The starting design is a 70-residue minibinder modelled against a poly(ADP-ribose) polymerase sequence from Percomorphaceae fish.

Target: LFAMMDFAPTSPDLGHGHKVYMQKKHADSNELLERHLFHGTTQEAAEYICRNNFDPRLAGTNGKLLGHGSYFATSASVSHKYTTETVPHRLRHTFLAKVLVGKVTRGQSHYRRPPSCNSGSDFYDACVDCVANPEVFVVFDNCQCYPYYLIKYKDLDGVIEI

Starting design: GFRFLLVEDDPDDDPANARRLEAEVELVNLEPDDDPNASEAERSRRAARVARAFMRSLYGVDATARLLPQ

This is the structural model for those sequences.
């Protein structure tokens, strides 16, 4: 469903592909679920994501156990492990993102897209660490995810102890 | 930005060993048109809720945060 996007001469925003994906998948299925998940990263990657959205082709440098895509966590403590402290300000960067998760399956390190289901006539939407209780989600299409807050923070190790 | 003062009790219940931790969180809203009619106060309250949820998720539900908004 591409015709629902406004193509007037304004700059596309980071949510353009996410809105198209939501409308297309929502029209075809009741199984699409939007989740608000965390993504911890470096300052350099955060600047890129703010301009260009998450890019599954570039996220492969941050983890590959569940596939070559963009990785999101249900808790900030998991995402924190992927942040890098800047020098000298000691800032860390985590996004809160909207992610369309849909049908999920256990990820594998060699996946470059979700595996098929139903004899190849359909595909899973995301990969997870555990189907019964997922804590990590991997998506392979930049239209499935959209950053809506960038969270800049310092870790507790800089706080004076009593 | 938002500043949190967290107090982590000593596991042995010694108040002299209680740990006070200070964290600062800045939020940048990347989806400003998701509520174009929202007031500045409404945007600030939403950001505060996100900051609290982030801190709770980062340090656990039992690490009590006292919010000191700027």
């Amino acid at each position: 469903l591409f015709a629902m996007m406004d193509f007037a001469p304004t700059s596309p925003d980071l949510g353009h592909g996410h809105k198209v994906y939501m409308q297309k998948k929502h029209a075809d299925s009741n199984e699409l679920l939007e989740r608000h998940l965390f993504h911890g990263t470096t300052q350099e990657a955060a600047e890129y994501i703010c301009r260009n959205n998450f890019d599954p082709r570039l996220a492969g440098t941050n983890g590959k156990l569940l596939g070559h895509g963009s990785y999101f966590a249900t808790s900030a403590s998991v995402s924190h492990k992927y942040t890098t402290e800047t020098v000298p300000h000691r800032l860390r960067h985590t996004f809160l993102a909207k992610v369309l998760v849909g049908k999920v399956t256990r990820g594998q390190s060699h996946y470059r897209r979700p595996p098929s289901c139903n004899s190849g006539s359909d595909f899973y939407d995301a990969c997870v660490d555990c189907v019964a209780n997922p804590e990590v989600f991997v998506v392979f299409d930049n239209c499935q995810c959209y950053p809506y807050y960038l969270i800049k923070y310092k870790d507790l190790d800089g706080v004076i102890e009593i | 930005g938002f500043r949190f003062l967290l107090v982590e009790d000593d596991p042995d219940d010694d108040p002299a060993n209680a740990r006070r931790l200070e964290a600062e969180v800045e939020l940048v809203n990347l989806e400003p048109d998701d509520d174009p009619n929202a007031s500045e106060a409404e945007r600030s309250r939403r950001a505060a809720r996100v900051a609290r949820a982030f801190m709770r998720s980062l340090y656990g539900v039992d690490a009590t945060a006292r919010l000191l908004p700027q």

Structures and outcomes alike are computed, with each effect derived by comparing predicted interfaces rather than measured.

The binder's second strand and following loop run along a target strand, with backbone hydrogen bonds from binder Glu26, Val28 and Leu30 to target Lys152, Leu150 and Tyr148. Binder Leu30 also nestles against target Cys50, Phe95 and Pro147. The binder's helix lies alongside, setting Phe54 into a largely hydrophobic patch formed by target Phe38, Ala76, Thr94, Ile151 and Tyr153. Binder Leu58 reaches target His80, and binder Tyr59 rests on target Leu156.

The first step pairs A23L, in the second strand, with L58W, in the helix, and predicted binding goes down. Binder Leu23 meets target Tyr153 and Asp155, where alanine met Leu156. Trp58 keeps the leucine's partners and adds target Ser77, but neighbouring binder Ser57 and Tyr59 lose packing contacts. The added bulk may crowd this end of the interface, though neither mutation is isolated.

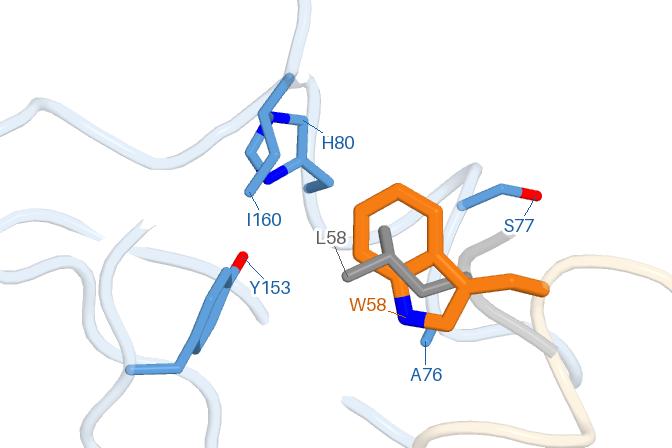
L58W beside target Ala76, Ser77, His80, Tyr153 and Ile160, with the old side chain gray, the new one orange and target residues blue. These views use one predicted model apiece and draw its polar contacts as dashes; a bond that most other predictions lack is treated as absent in the text.

Engineered into the running best, still the starting design, R20Y is predicted to preserve binding. Neither arginine nor tyrosine at this second-strand position holds a steady contact with the target, so the aromatic ring appears to have little to work with in this pose.

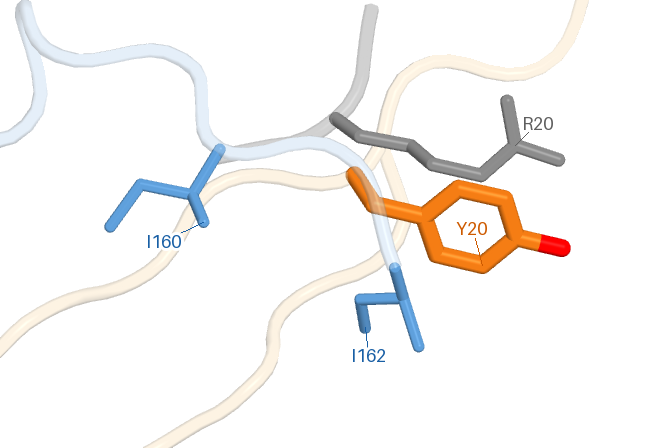
R20Y with target Ile160 and Ile162.

The variant carrying R20Q and F54N is predicted to be a far weaker binder than the running best, and the model cannot place it reliably. Binder Arg20 has no steady partner to lose, whereas Phe54 covers the patch around target Phe38 and Ile151. Small, polar asparagine is a poor match for that surface and is the likelier cause, although the mutations come together.

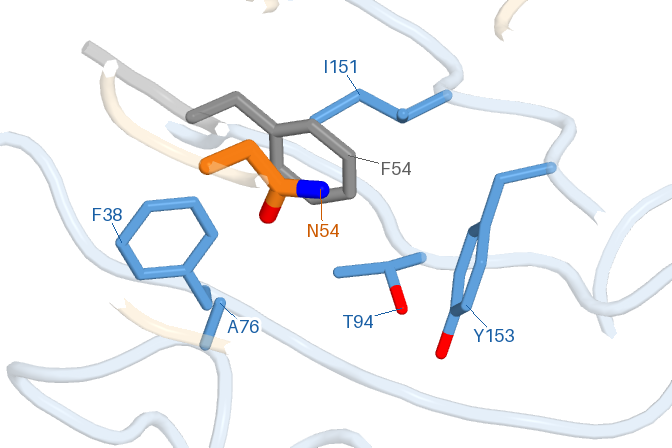
F54N with target Phe38, Ala76, Thr94, Ile151 and Tyr153.

The predicted effect of L5E with L27M on binding is an improvement, and both are carried forward into the running best. Binder position 5, in the first strand, has no lasting target contact before or after. Met27, in the second strand, lies against target Tyr149 and Ile151 just as leucine did, and binder Ala47 now reaches Tyr149 too. Flexible methionine may settle more easily there, but the contacts do not show which mutation helps.

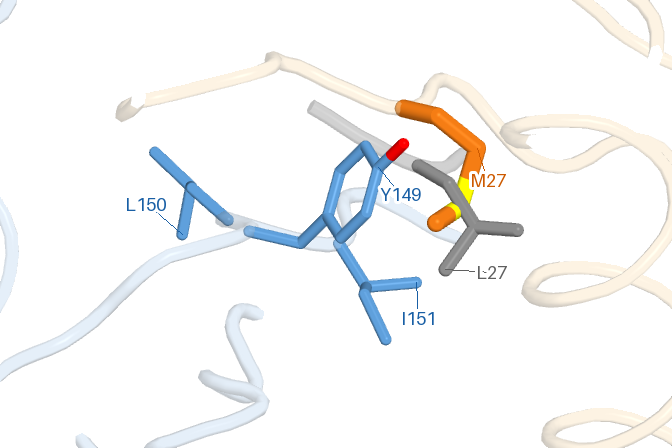
L27M with target Tyr149, Leu150 and Ile151.

Together, M27L and Y59K make predicted binding weaker. The restored binder Leu27 keeps the same partners. Tyr59, in the helix, had packed against target Leu156 and Val159 and hydrogen-bonded to the Leu156 backbone; lysine only grazes target Val159 and Ile160, and the pose shifts. Losing the tyrosine plausibly costs something, but this step also undoes part of the previous one.

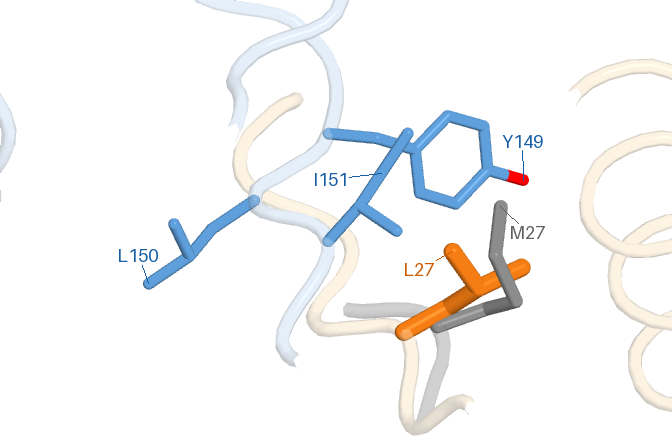
M27L with target Tyr149, Leu150 and Ile151.

Looking at the loop mutations N29D and E31R, the predicted binding verdict is neutral. Binder Asp29 stays against target Tyr149. Glu31 had a salt bridge to target Lys98 and contacts with Tyr146 and Tyr148; arginine instead touches target Leu14 and hydrogen-bonds to the Pro147 backbone. Either the new contacts compensate or the salt bridge contributes little.

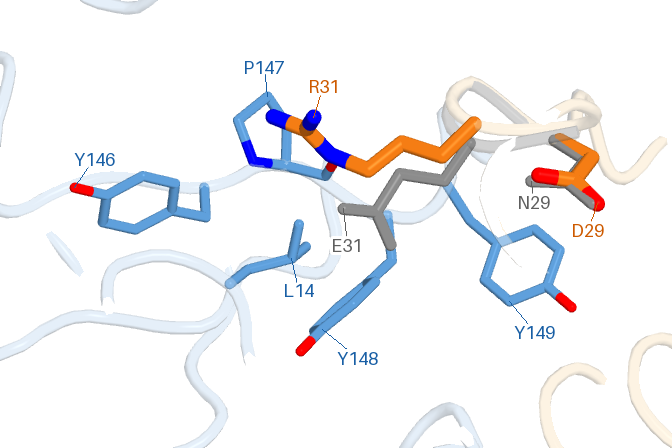
E31R and N29D with target Leu14, Tyr146, Pro147, Tyr148 and Tyr149, the old binder laid onto the new pose.

With V25K in the second strand and F54L in the helix, predicted binding falls sharply. The binder adopts a different pose, and Lys25 loses the valine's faint contact with the target strand. Leu54 retains target Phe38 and Ile151 and adds Leu96, but gives up Ala76, Thr94 and Tyr153. Poorer filling of the patch, a charge beside the paired strands, or both could be responsible.

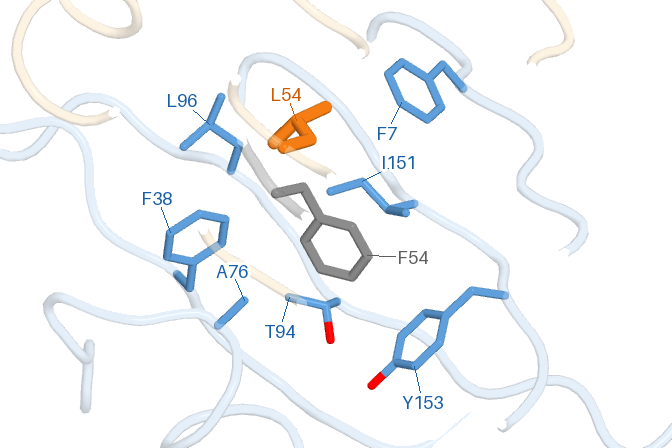
F54L with target Phe7, Phe38, Ala76, Thr94, Leu96, Ile151 and Tyr153.

Introduced into the running best, V7T leaves predicted binding about where it was. This first-strand position has no steady target contact with either residue, and threonine keeps the branched shape that suits a strand.

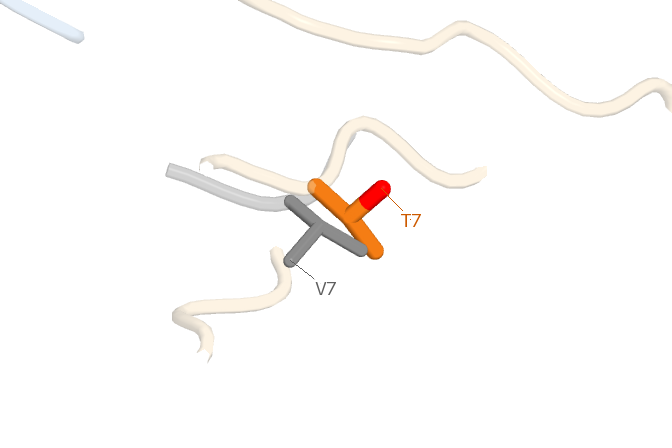
V7T, with no target residue close enough to be drawn.

The A53R variant is predicted to be a stronger binder and becomes the running best. Binder Ala53, in the helix, had no steady partner, while the long arginine side chain reaches target Leu96. The pose also shifts, and the strand pairing slides by two residues. Binder Val28 takes Leu30's place against target Cys50 and Phe95, and Glu26 pairs with target Leu150 instead of Lys152. Binder Arg20 now forms a backbone hydrogen bond with target Leu156 and a salt bridge with Asp157. The gain may owe more to this rearrangement than to the arginine's own contact.

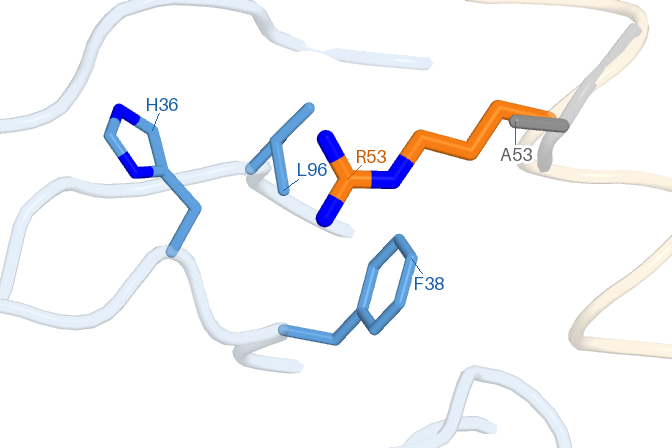
A53R with target His36, Phe38 and Leu96.

The effect of V28M with F54I, judged against the new running best, is predicted to be neutral. Binder Met28, in the loop, keeps all of the valine's partners, including the backbone bond to target Tyr148. Ile54 holds target Phe38 and Ile151 but loses the rest of the patch. An aromatic ring is therefore not indispensable here, although methionine could be offsetting a loss. Leucine's earlier result came with a different companion mutation and pose, so the two are hard to compare.

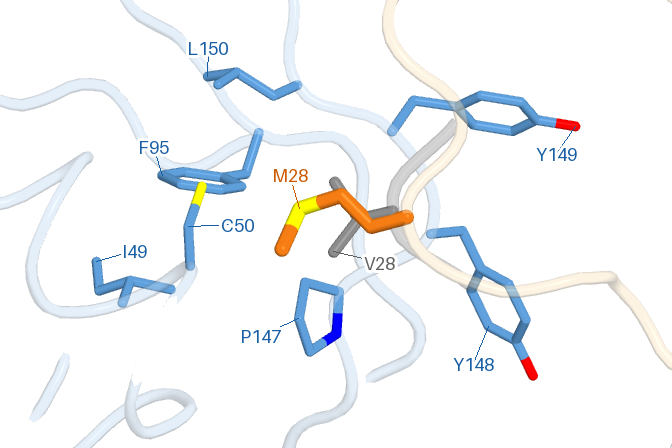
V28M with target Ile49, Cys50, Phe95, Pro147, Tyr148, Tyr149 and Leu150.

Combining E5W and E26V makes predicted binding no different. Binder Glu5 touches target Leu156 in the current pose; tryptophan does not, and binder Arg20 loses its salt bridge. Val26 keeps the hydrogen bond to target Leu150, as expected for a bond made by the backbone.

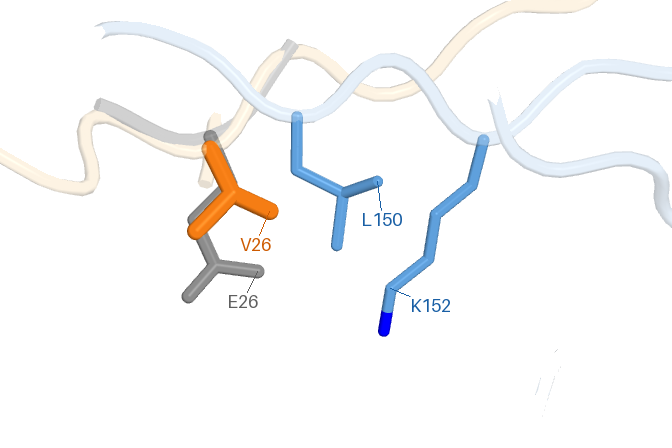
E26V with target Leu150 and Lys152.

For V25I with R53S, the predicted verdict is neutral. The slightly larger binder Ile25 adds target Ile151 to its contact with Tyr149, while Ser53 no longer reaches Leu96 and binder Val50 loses Ile151. These changes may cancel, but the arginine is evidently dispensable in this combination.

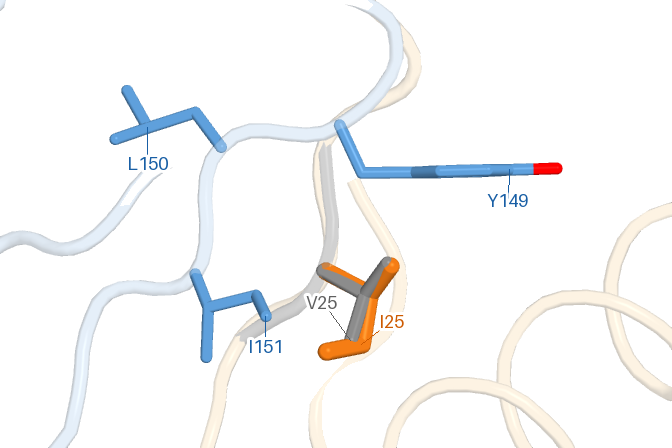
V25I with target Tyr149, Leu150 and Ile151.

With M27A, predicted binding stays put. Even alanine at this strand position touches target Tyr149. The binder's Arg20 salt bridge and the contacts of its Pro32 and Arg53 drop away without evident cost. In the current pairing, position 27 appears not to need a long side chain.

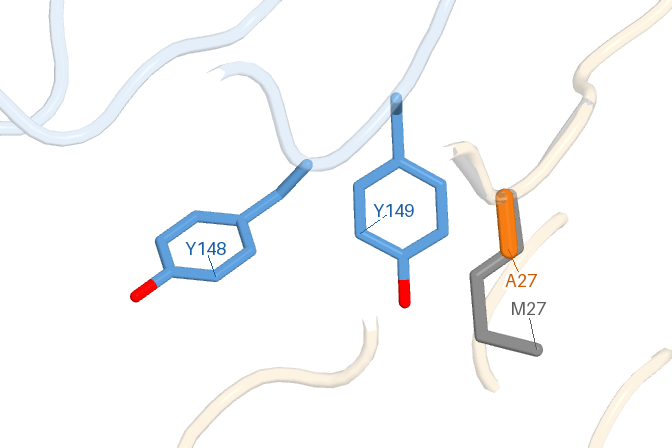
M27A with target Tyr148 and Tyr149.

Built into the running best, L21H and F54Y are predicted to loosen binding. Binder Leu21, in the second strand, lay against target Tyr153, whereas histidine only brushes Asp155 and Asp157. Tyr54 keeps the phenylalanine's partners and adds hydrogen bonds to target Thr94 and Tyr153, yet the pose shifts and binder Arg20 loses its hold. Added hydrogen bonds do not guarantee a gain; the cost could lie in accommodating the hydroxyl or in losing the leucine.

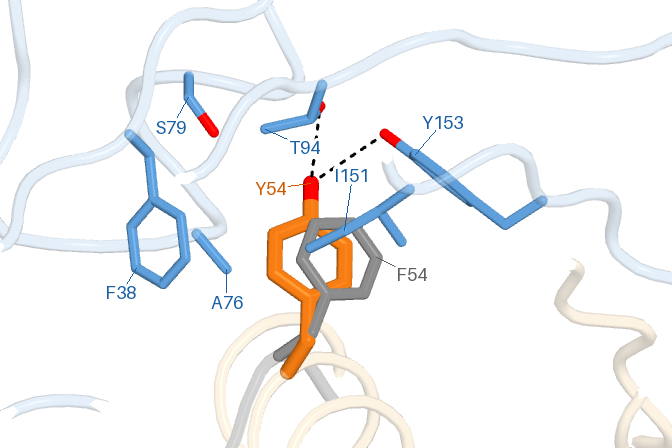
F54Y with target Phe38, Ala76, Ser79, Thr94, Ile151 and Tyr153.

The Y59F variant is predicted to be a much weaker binder than the running best. Binder Tyr59 hydrogen-bonds to target Asp155 and rests against Ile160. Phenylalanine lacks only the hydroxyl, yet it keeps neither contact, the pose shifts, and binder Arg20 leaves target Leu156 and Asp157. This single mutation suggests that the hydroxyl holds the ring in place against the target's tail, consistent with the earlier result involving lysine.

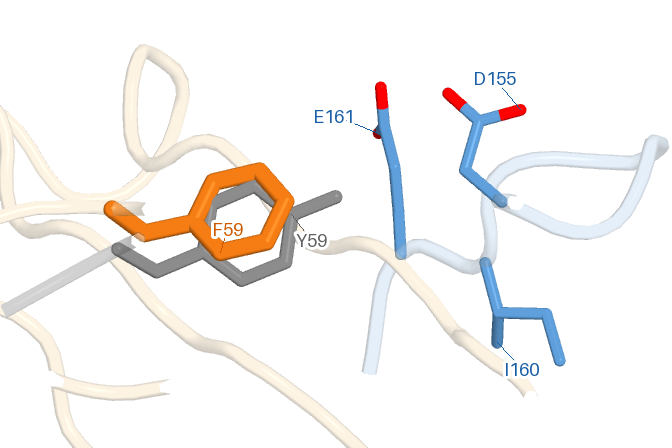
Y59F with target Asp155, Ile160 and Glu161.

The predicted effect of E5F on binding is a large reduction. Binder Phe5 loses the glutamate's contact with target Leu156. The pose shifts, binder Glu26 returns to its original partner, target Lys152, and Arg20 loses its contacts. Slippage of the strand pairing may account for the drop. Bulk alone does not, since tryptophan was tolerated here alongside E26V, and the contacts leave that difference unexplained.

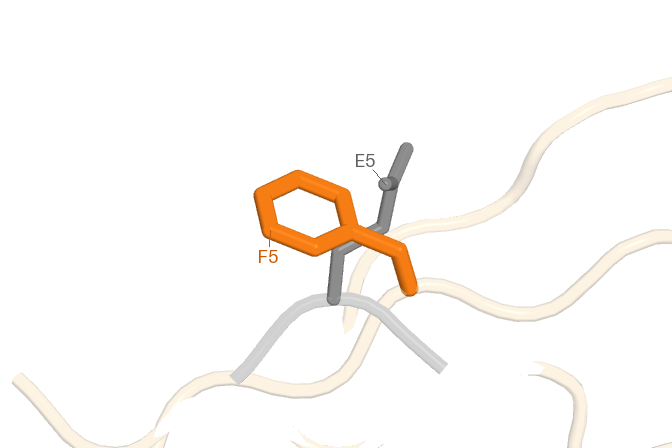
E5F, with the old binder laid onto the new pose and no target residue close enough to be drawn.

E26I and E31G together leave predicted binding essentially unchanged. Binder Ile26 keeps the backbone bond to target Leu150 and adds packing against Leu150 and Lys152. Gly31 all but loses contact with target Tyr148, which binder Asp34 now touches and hydrogen-bonds to. The loop seems able to substitute one contact for another.

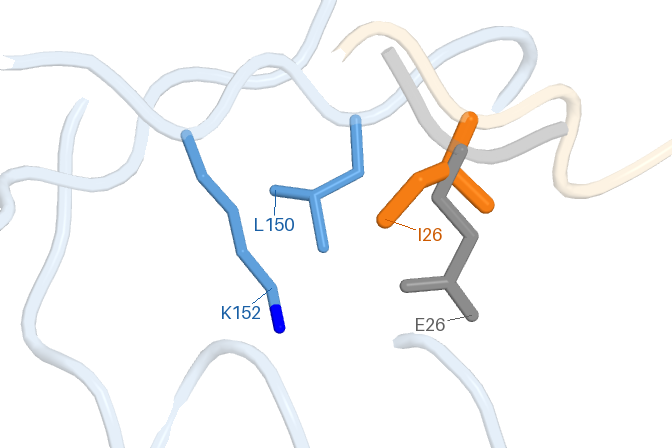
E26I with target Leu150 and Lys152.

The best design overall carries L5E, L27M and A53R. It is predicted to bind far better than the starting design, and its modelled interface is confident.

Final design: GFRFELVEDDPDDDPANARRLEAEVEMVNLEPDDDPNASEAERSRRAARVARRFMRSLYGVDATARLLPQ

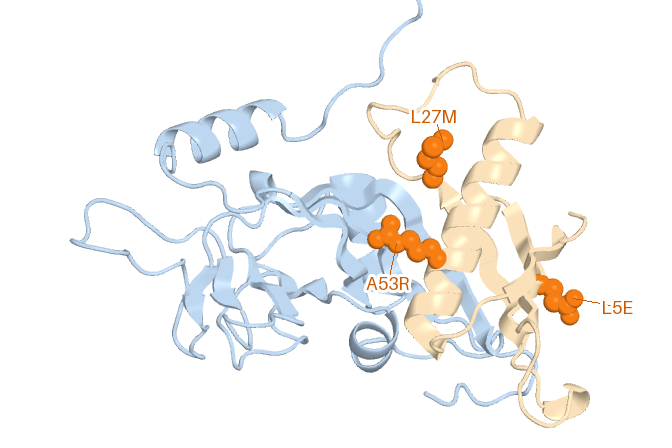
The whole final complex, with the target pale blue, the binder pale orange and side chains that differ from the start as orange spheres.

The predictions favor a binder that pairs along the target strand from Tyr148 to Lys154 and on to Leu156, using the backbone at positions 20, 22, 24, 26, 28 and 29. Side chains along this stretch can be forgiving: position 26 accepts valine or isoleucine, position 27 accepts alanine, and loop position 31 tolerates quite different residues. Binder position 28 is best kept hydrophobic, as valine or methionine, against target Cys50 and Phe95.

On the helix, the predictions favor a hydrophobic residue at 54 over target Phe38 and Ile151, with phenylalanine the best-supported choice and isoleucine tolerated alongside V28M. They also favor keeping Leu58 near target His80 and, most clearly, Tyr59 with its hydroxyl available to target Asp155. Binder Glu5 and Arg53 are worth retaining, though their influence may act through the pose and each can be replaced in some combination.

The clearest things to avoid are phenylalanine at 59 or at 5, each predicted to be very costly by itself. A23L with L58W, R20Q with F54N, M27L with Y59K, V25K with F54L, and L21H with F54Y are disfavored only as pairs. Because the modelled strand can slide, any new mutation should be judged by its effect on the whole pairing as well as on its immediate neighbours.